Target, a bacterial stress-response A/B barrel domain-containing protein: MIVHIVMFKFKDESKESNIKEVQKRLNALVTLIHELKFMEVGVNFTDSDRAFDLCLYSTFESKEDMAIYAIHPEHLKVVELIKTVTLESKVVDYIL

Starting design, an 88-residue minibinder: GLEERLKKETEEFIKKLEEAETGDELIEIVREFREEFGEGSEIKRKFILEFIKSLQEVLKNRMSKEEQKKVYSSPEFISDIREVVDDV

Predicted starting complex, target first:
């Protein structure tokens, strides 16, 4: 099982609404992309300079499925939105 | 300027994708694209997305299932895509 975790830091402009929109779009991907087996999206509640704003936890059956996801048209639409509304992201990928 | 150069280079890579006949050619083209565009910058992002959309279309529409499997299971392709897409 492949675990894919991403944390995002959002731009200040329209931050709360953008977080909600990104969360909605990410959650929808599990119904649109067969290879994406699980998606959980959480919103940060701590107030700290080190804190990021939103985290996703996702799973795939294989590295091949994750590659299919990476270039999937529905995923790319969400990437375009995320890059417009976020400052940075950090990724951890691991095998269970 | 830089944007016009990136646009021209991206169009050249997309043409290579459209002319590719095998999965091995796609793997090589993606490696070359990563080497050219792999350093992150905001201006490069839209061109990377254009390249990747074309790649997905070529894989889906012009490659056999066997060639698709070869590409998606290639360690080189997997590594290069993850660096290029900077994915979410």
């Amino acid at each position: 099982m492949i675990v894919h975790i991403v944390m995002f830091k959002f731009k200040d402009e329209s931050k709360e609404s953008n977080i909600k929109e990104v969360q909605k779009r990410l959650n929808a991907l599990v119904t649109l992309i067969h290879e994406l087996k699980f998606m959980e999206v959480g919103v940060n509640f701590t107030d700290s300079d080190r804190a990021f704003d939103l985290c996703l936890y996702s799973t795939f059956e294989s590295k091949e499925d994750m590659a299919i996801y990476a270039i999937h048209p529905e995923h790319l639409k969400v990437v375009e939105l995320i890059k417009t509304v976020t400052l940075e992201s950090k990724v951890v990928d691991y095998i269970l | 300027g830089l944007e016009e150069r990136l646009k021209k280079e991206t169009e050249e890579f997309i043409k290579k994708l459209e002319e590719a006949e095998t999965g091995d050619e796609l793997i090589e083209i993606v490696r070359e694209f990563r080497e050219e565009f792999g350093e992150g910058s905001e201006i490069k992002r839209k061109f990377i997305l254009e390249f990747i959309k074309s790649l997905q279309e070529v894989l889906k529409n012009r490659m056999s299932k066997e060639e698709q499997k070869k590409v998606y299971s290639s360690p080189e392709f997997i590594s290069d895509i993850r660096e290029v897409v900077d994915d979410v």

The site combined a helical stretch of the target, from Lys63 to Lys83, with strand residues including His4, Phe8 and Ser89 to Asp93. The binder faced it with helices 3, 4 and 5 and its C-terminal tail. All structures and outcomes here were computed, and no affinity was measured. Each candidate was compared with the parent sequence, meaning the best design up to that point.

The first candidate, I78K, changed a helix 5 isoleucine that lay against target Lys63. The modelled interface deteriorated sharply, and the binder could no longer be placed reliably. Exchanging a nonpolar contact for a positive charge beside another lysine was the likely cause.

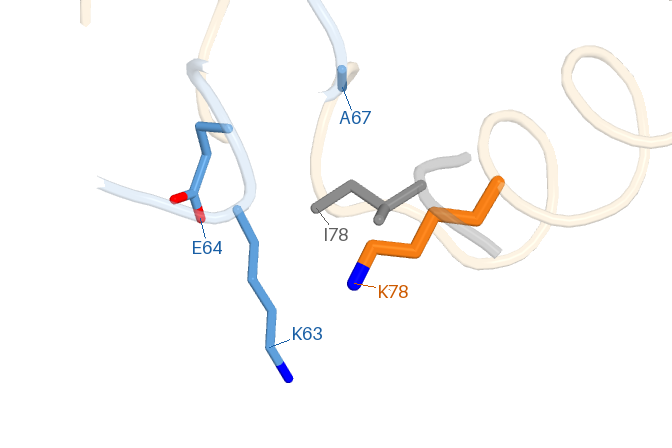
I78K near target Lys63, Glu64 and Ala67, with the old side chain gray, the new one orange and target residues blue. Here and below, any dashes link polar atoms that lie close in one sampled model; some don't hold up in repeat predictions, and the text doesn't count them.

R45F replaced a helix 3 arginine that rested on target Lys83, close to its positive charge. The modelled interface improved, and this became the parent sequence. Phe45 touched target Val79 and Lys83, while binder Leu49 gained contact with target Leu76. Either charge relief or added packing could have been responsible.

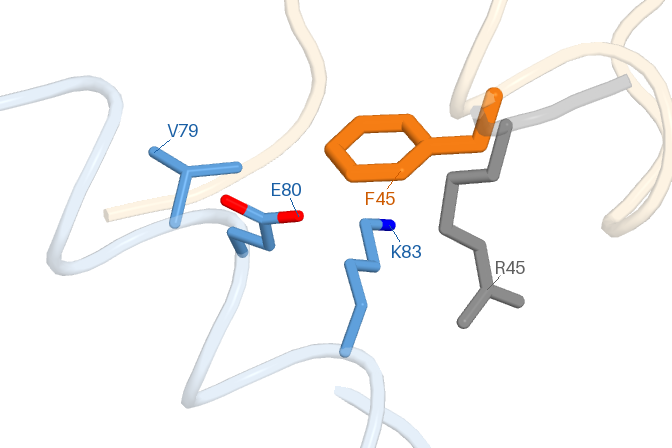
R45F beside target Val79, Glu80 and Lys83.

F45M exchanged that ring, which lay on target Val79 and Lys83, for a flexible chain. The modelled interface held steady, and Phe45 stayed. Methionine reached only Lys83, suggesting that the Val79 contact contributed little.

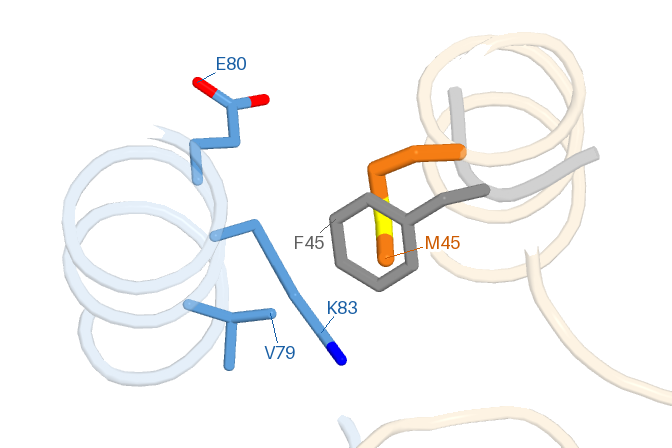
F45M beside target Val79, Glu80 and Lys83.

Further along helix 3, Q56Y altered a glutamine touching target Ile71 and Pro73. This mutation improved the modelled interface and was carried forward. Tyr56 kept both contacts and added target His72, while binder Ser73 met target Glu64. A broad aromatic ring probably covered this patch more fully.

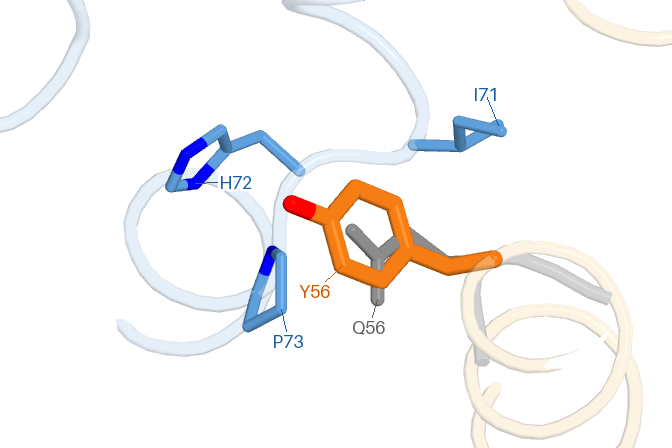
Q56Y with target Ile71, His72 and Pro73.

Y72R replaced the helix 4 tyrosine spanning target Glu64, Ala67, Ile68 and Ile71. A large deterioration of the modelled interface followed. Arg72 formed a salt bridge with Glu64 and kept Ala67 and Ile68, but both it and binder Leu55 lost target Ile71. The charge pair apparently could not make up for uncovering that hydrophobic residue.

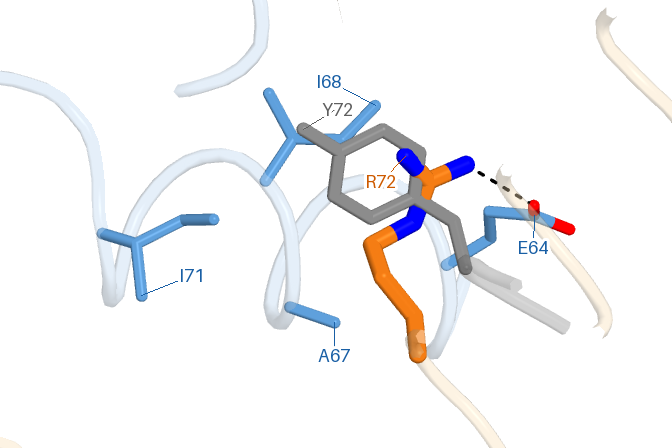
Y72R with target Glu64, Ala67, Ile68 and Ile71.

In helix 5, F77D changed a phenylalanine that only grazed target Ala67 and Ile71. The modelled interface deteriorated greatly. Asp77 made no consistent target contact, and binder Val88 lost its backbone hydrogen bonds to target His4 and Tyr69. Such distant effects suggested that the ring supported the binder's own packing, in a place unsuited to charge.

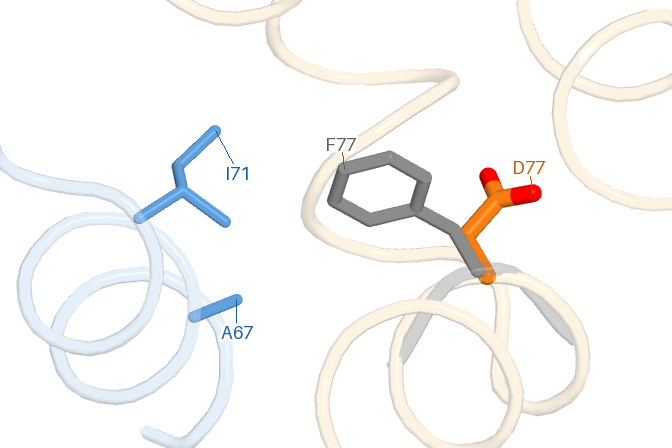
F77D near target Ala67 and Ile71.

S73P put proline in place of a helix 4 serine touching target Glu64. The modelled interface deteriorated. Proline kept that contact, so the contacts offered no explanation, although its constrained backbone and missing amide hydrogen may have disturbed the helix.

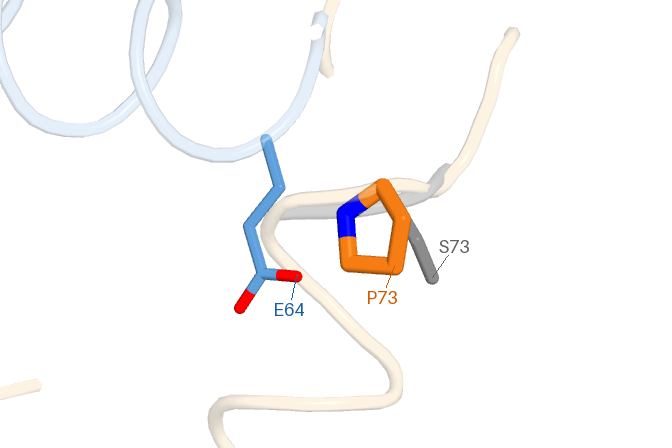
S73P beside target Glu64.

V88F enlarged the binder's terminal valine, which sat among target Phe8, His75, Val79 and Ile82 and made backbone hydrogen bonds to His4, Tyr69 and His75. The modelled interface fared about the same, so valine remained. Phe88 touched target Phe8, Val79, Ile82 and Lys83 but kept only the Tyr69 bond. Extra nonpolar surface may have offset the lost bonds.

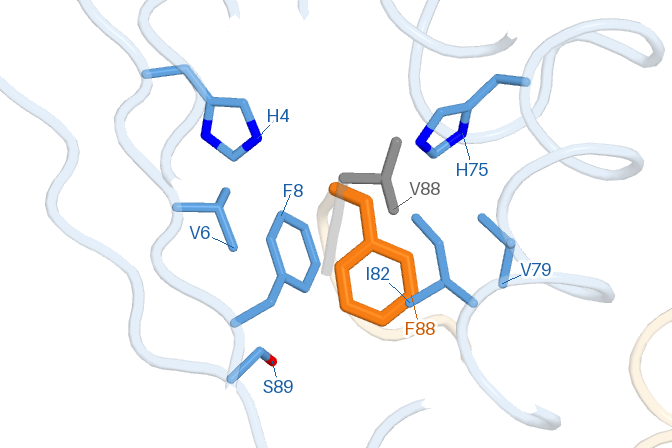
V88F among target His4, Phe8, His75, Val79 and Ile82.

I52V shortened a helix 3 residue lying on target Ile71 and Leu76. The modelled interface was essentially unchanged, and the mutation was not retained. Valine reached both partners, so the extra methyl group appeared dispensable.

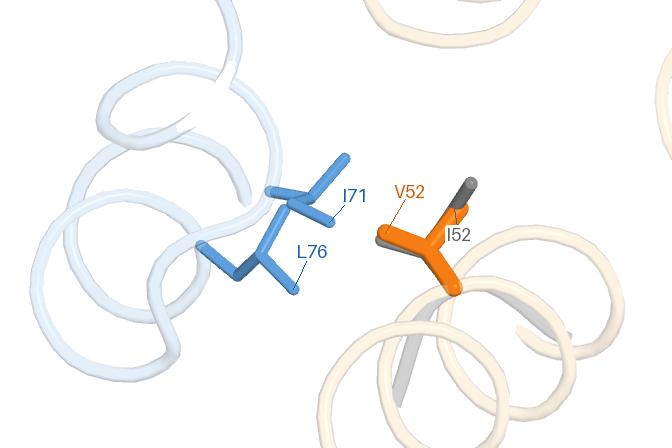
I52V with target Ile71 and Leu76.

D86G removed a side chain from the binder's tail. Asp86 had paired with target Lys83 in the starting design, but in the parent sequence it merely brushed target Val79. The modelled interface improved, and glycine was kept. Gly86 itself hardly reached Lys83, while binder Val85 gained target Val79 and binder Ile78 lost target Lys63. Greater backbone freedom may have let the neighbouring residues settle.

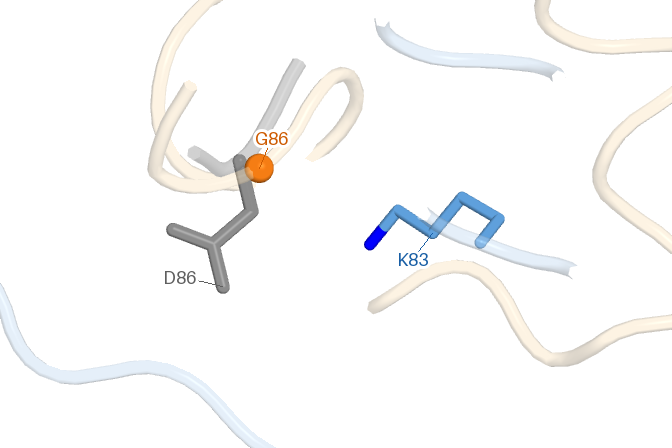
D86G near target Lys83.

Y56R replaced the ring covering target Ile71, His72 and Pro73. In this candidate the modelled interface deteriorated. Arginine hydrogen-bonded to the Ile71 backbone but gave up His72, and binder Leu49 and Leu55 lost target Glu80 and Ile71, respectively. The new bond seemed a poor trade for packing along helix 3.

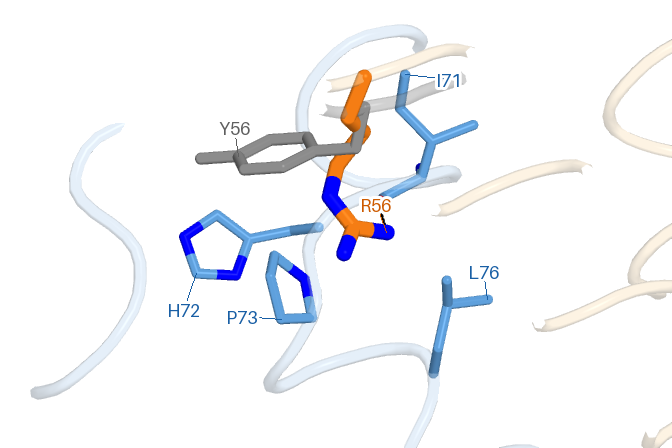
Y56R with target Ile71, His72, Pro73 and Leu76.

F45M was tried again with Gly86 present, where binder Phe45 touched target Val79, Glu80 and Lys83. The modelled interface neither improved nor deteriorated, and the parent sequence stood. Methionine retained only Lys83, again implying that the ring's wider reach mattered little.

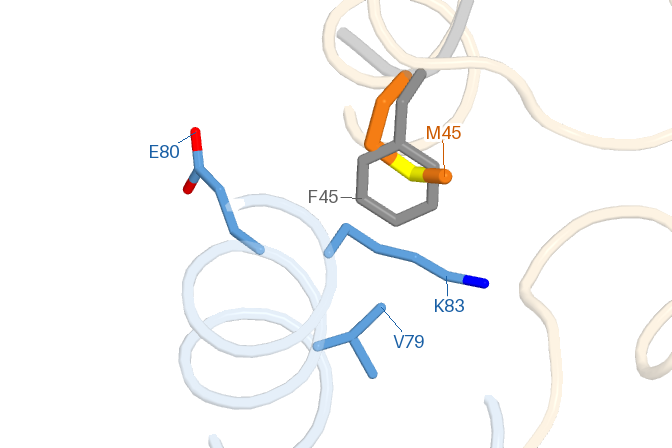
F45M near target Val79, Glu80 and Lys83.

Y56I put a branched aliphatic residue where tyrosine met target Ile71, His72 and Pro73. The modelled interface deteriorated severely. Ile56 touched only Ile71, and binder Leu49 and Leu55 lost the same contacts as with arginine. Hydrophobicity alone appeared insufficient without the ring's length and flat face.

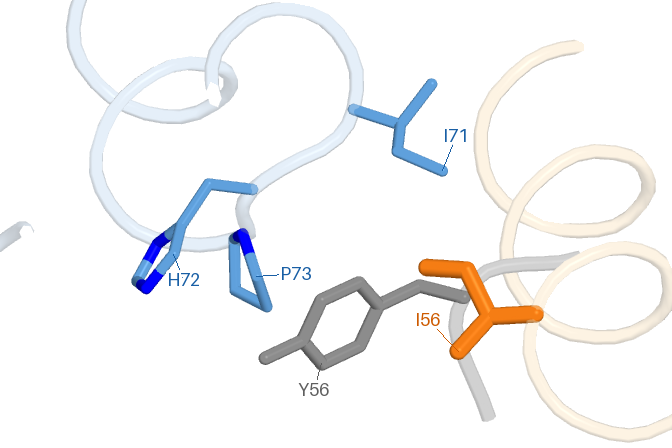
Y56I with target Ile71, His72 and Pro73.

R82E reversed the charge of the helix 5 arginine that formed a salt bridge with target Asp93. The result was a deterioration of the modelled interface. Glu82 sat near that same carboxylate, presumably turning attraction into repulsion.

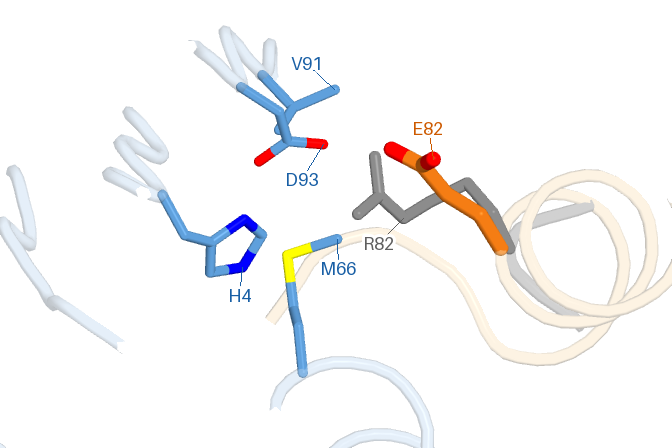
R82E near target His4, Met66, Val91 and Asp93.

G86Y added a large ring at the tail glycine, which scarcely met target Lys83. The modelled interface deteriorated. Tyrosine's own contact remained marginal, while binder Val85 lost target Val79, and binder Asp87 lost its hydrogen bond to target Ser89 and its contact with Val91. This fitted the idea that glycine helped position its neighbours.

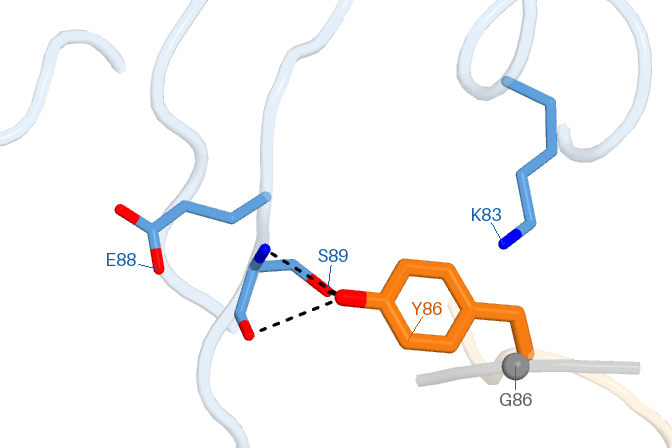
G86Y near target Lys83, Glu88 and Ser89.

F45N substituted a small polar residue for the ring on target Val79, Glu80 and Lys83. It left the modelled interface about level and was not adopted. Asn45 only skimmed Lys83, and binder Val85 gained a backbone hydrogen bond to that lysine. The earlier benefit of R45F thus probably came from removing arginine's charge.

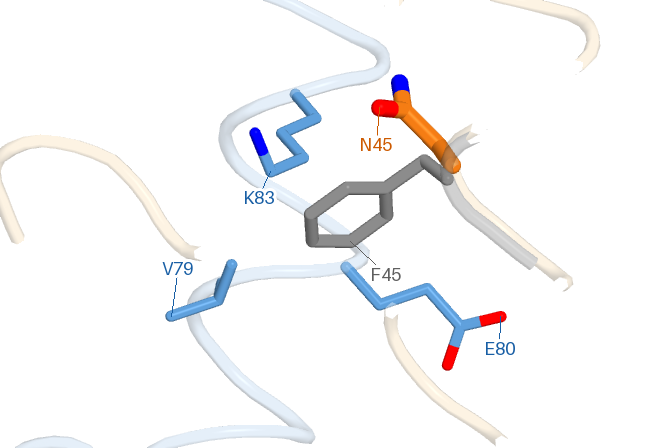
F45N beside target Val79, Glu80 and Lys83.

F45I placed isoleucine at the same position, where phenylalanine met target Val79, Glu80 and Lys83. Again the modelled interface held steady, and Phe45 remained. Ile45 contacted only Lys83, consistent with a position that accepted varied uncharged residues.

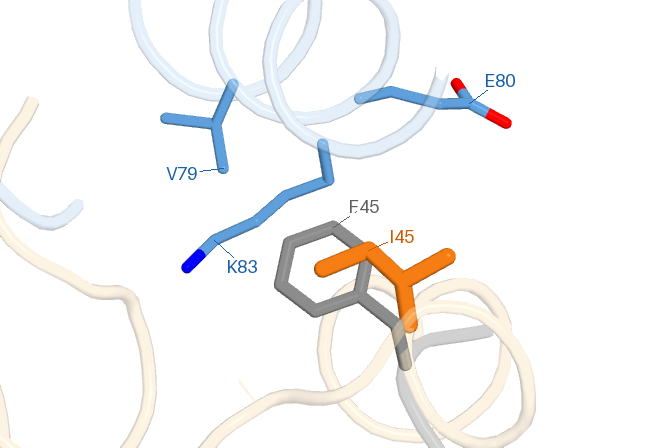
F45I beside target Val79, Glu80 and Lys83.

V85L lengthened a helix 5 valine resting on target Val79. The modelled interface improved, making this the parent sequence. Leu85 reached target Leu76 and formed a backbone hydrogen bond to Lys83. Binder Arg82 gained target Val91, and binder Asp87 settled against target Ser89, their hydrogen bond now involving backbone. Binder Val88, however, lost target Phe8 and its bond to His75. Leucine's longer reach may have reseated the tail favorably overall.

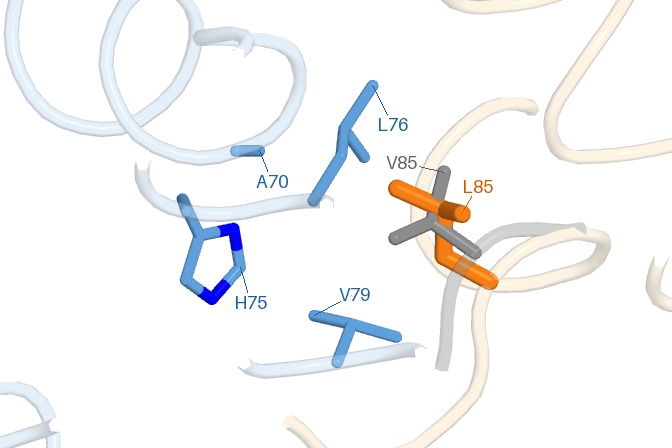
V85L among target Ala70, His75, Leu76 and Val79.

F77Y added a hydroxyl to the helix 5 ring that lightly touched target Ala67 and Ile71. The modelled interface deteriorated steeply. Tyr77 packed against both residues and hydrogen-bonded to the Ala67 backbone, so the contacts did not account for the result. As with aspartate, a polar group may have been costly in a sheltered position.

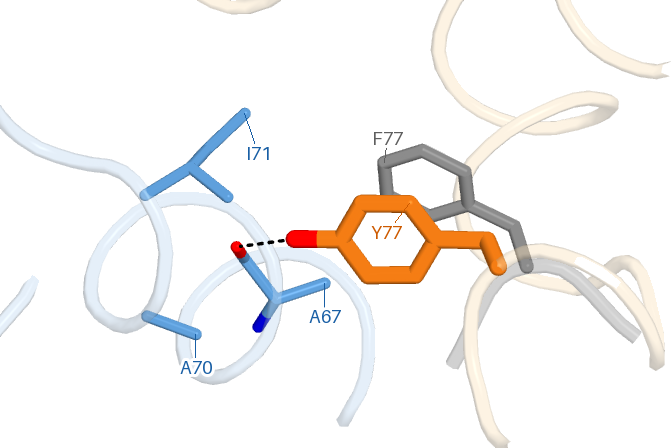
F77Y near target Ala67, Ala70 and Ile71.

The best design overall carried R45F/Q56Y/V85L/D86G, and its confidently modelled interface was greatly improved over the start: GLEERLKKETEEFIKKLEEAETGDELIEIVREFREEFGEGSEIKFKFILEFIKSLYEVLKNRMSKEEQKKVYSSPEFISDIREVLGDV

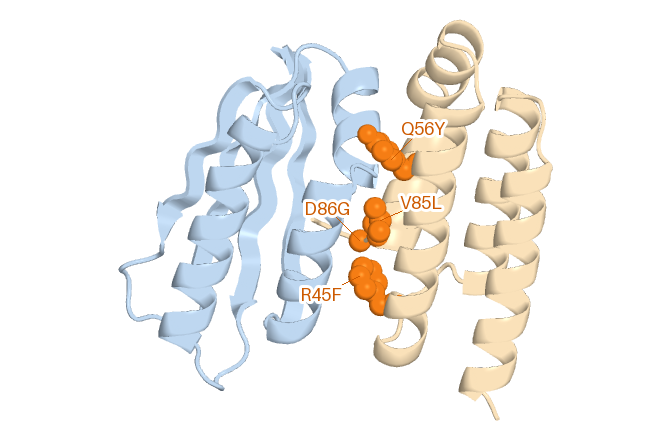
The final complex, with the target pale blue, the binder pale orange and side chains that differ from the start as orange spheres.

The predictions favored a binder that covered target Ile71 and Leu76 with nonpolar side chains. Binder Tyr56 and Tyr72 appeared central, supported by Leu49, Leu55, Ile81, Leu85 and either isoleucine or valine at 52. Phenylalanine was preferred at binder position 77 despite its slight contact. Around this core, the models favored arginine at 82 opposite target Asp93, an uncharged residue at 45 beside target Lys83, and glycine at 86, with valine or phenylalanine ending the tail. They disfavored like charges facing target Lys63, Lys83 or Asp93 and, within the binder, loss of the rings at 56 and 72, polar groups at 77, proline at 73 and bulk at 86.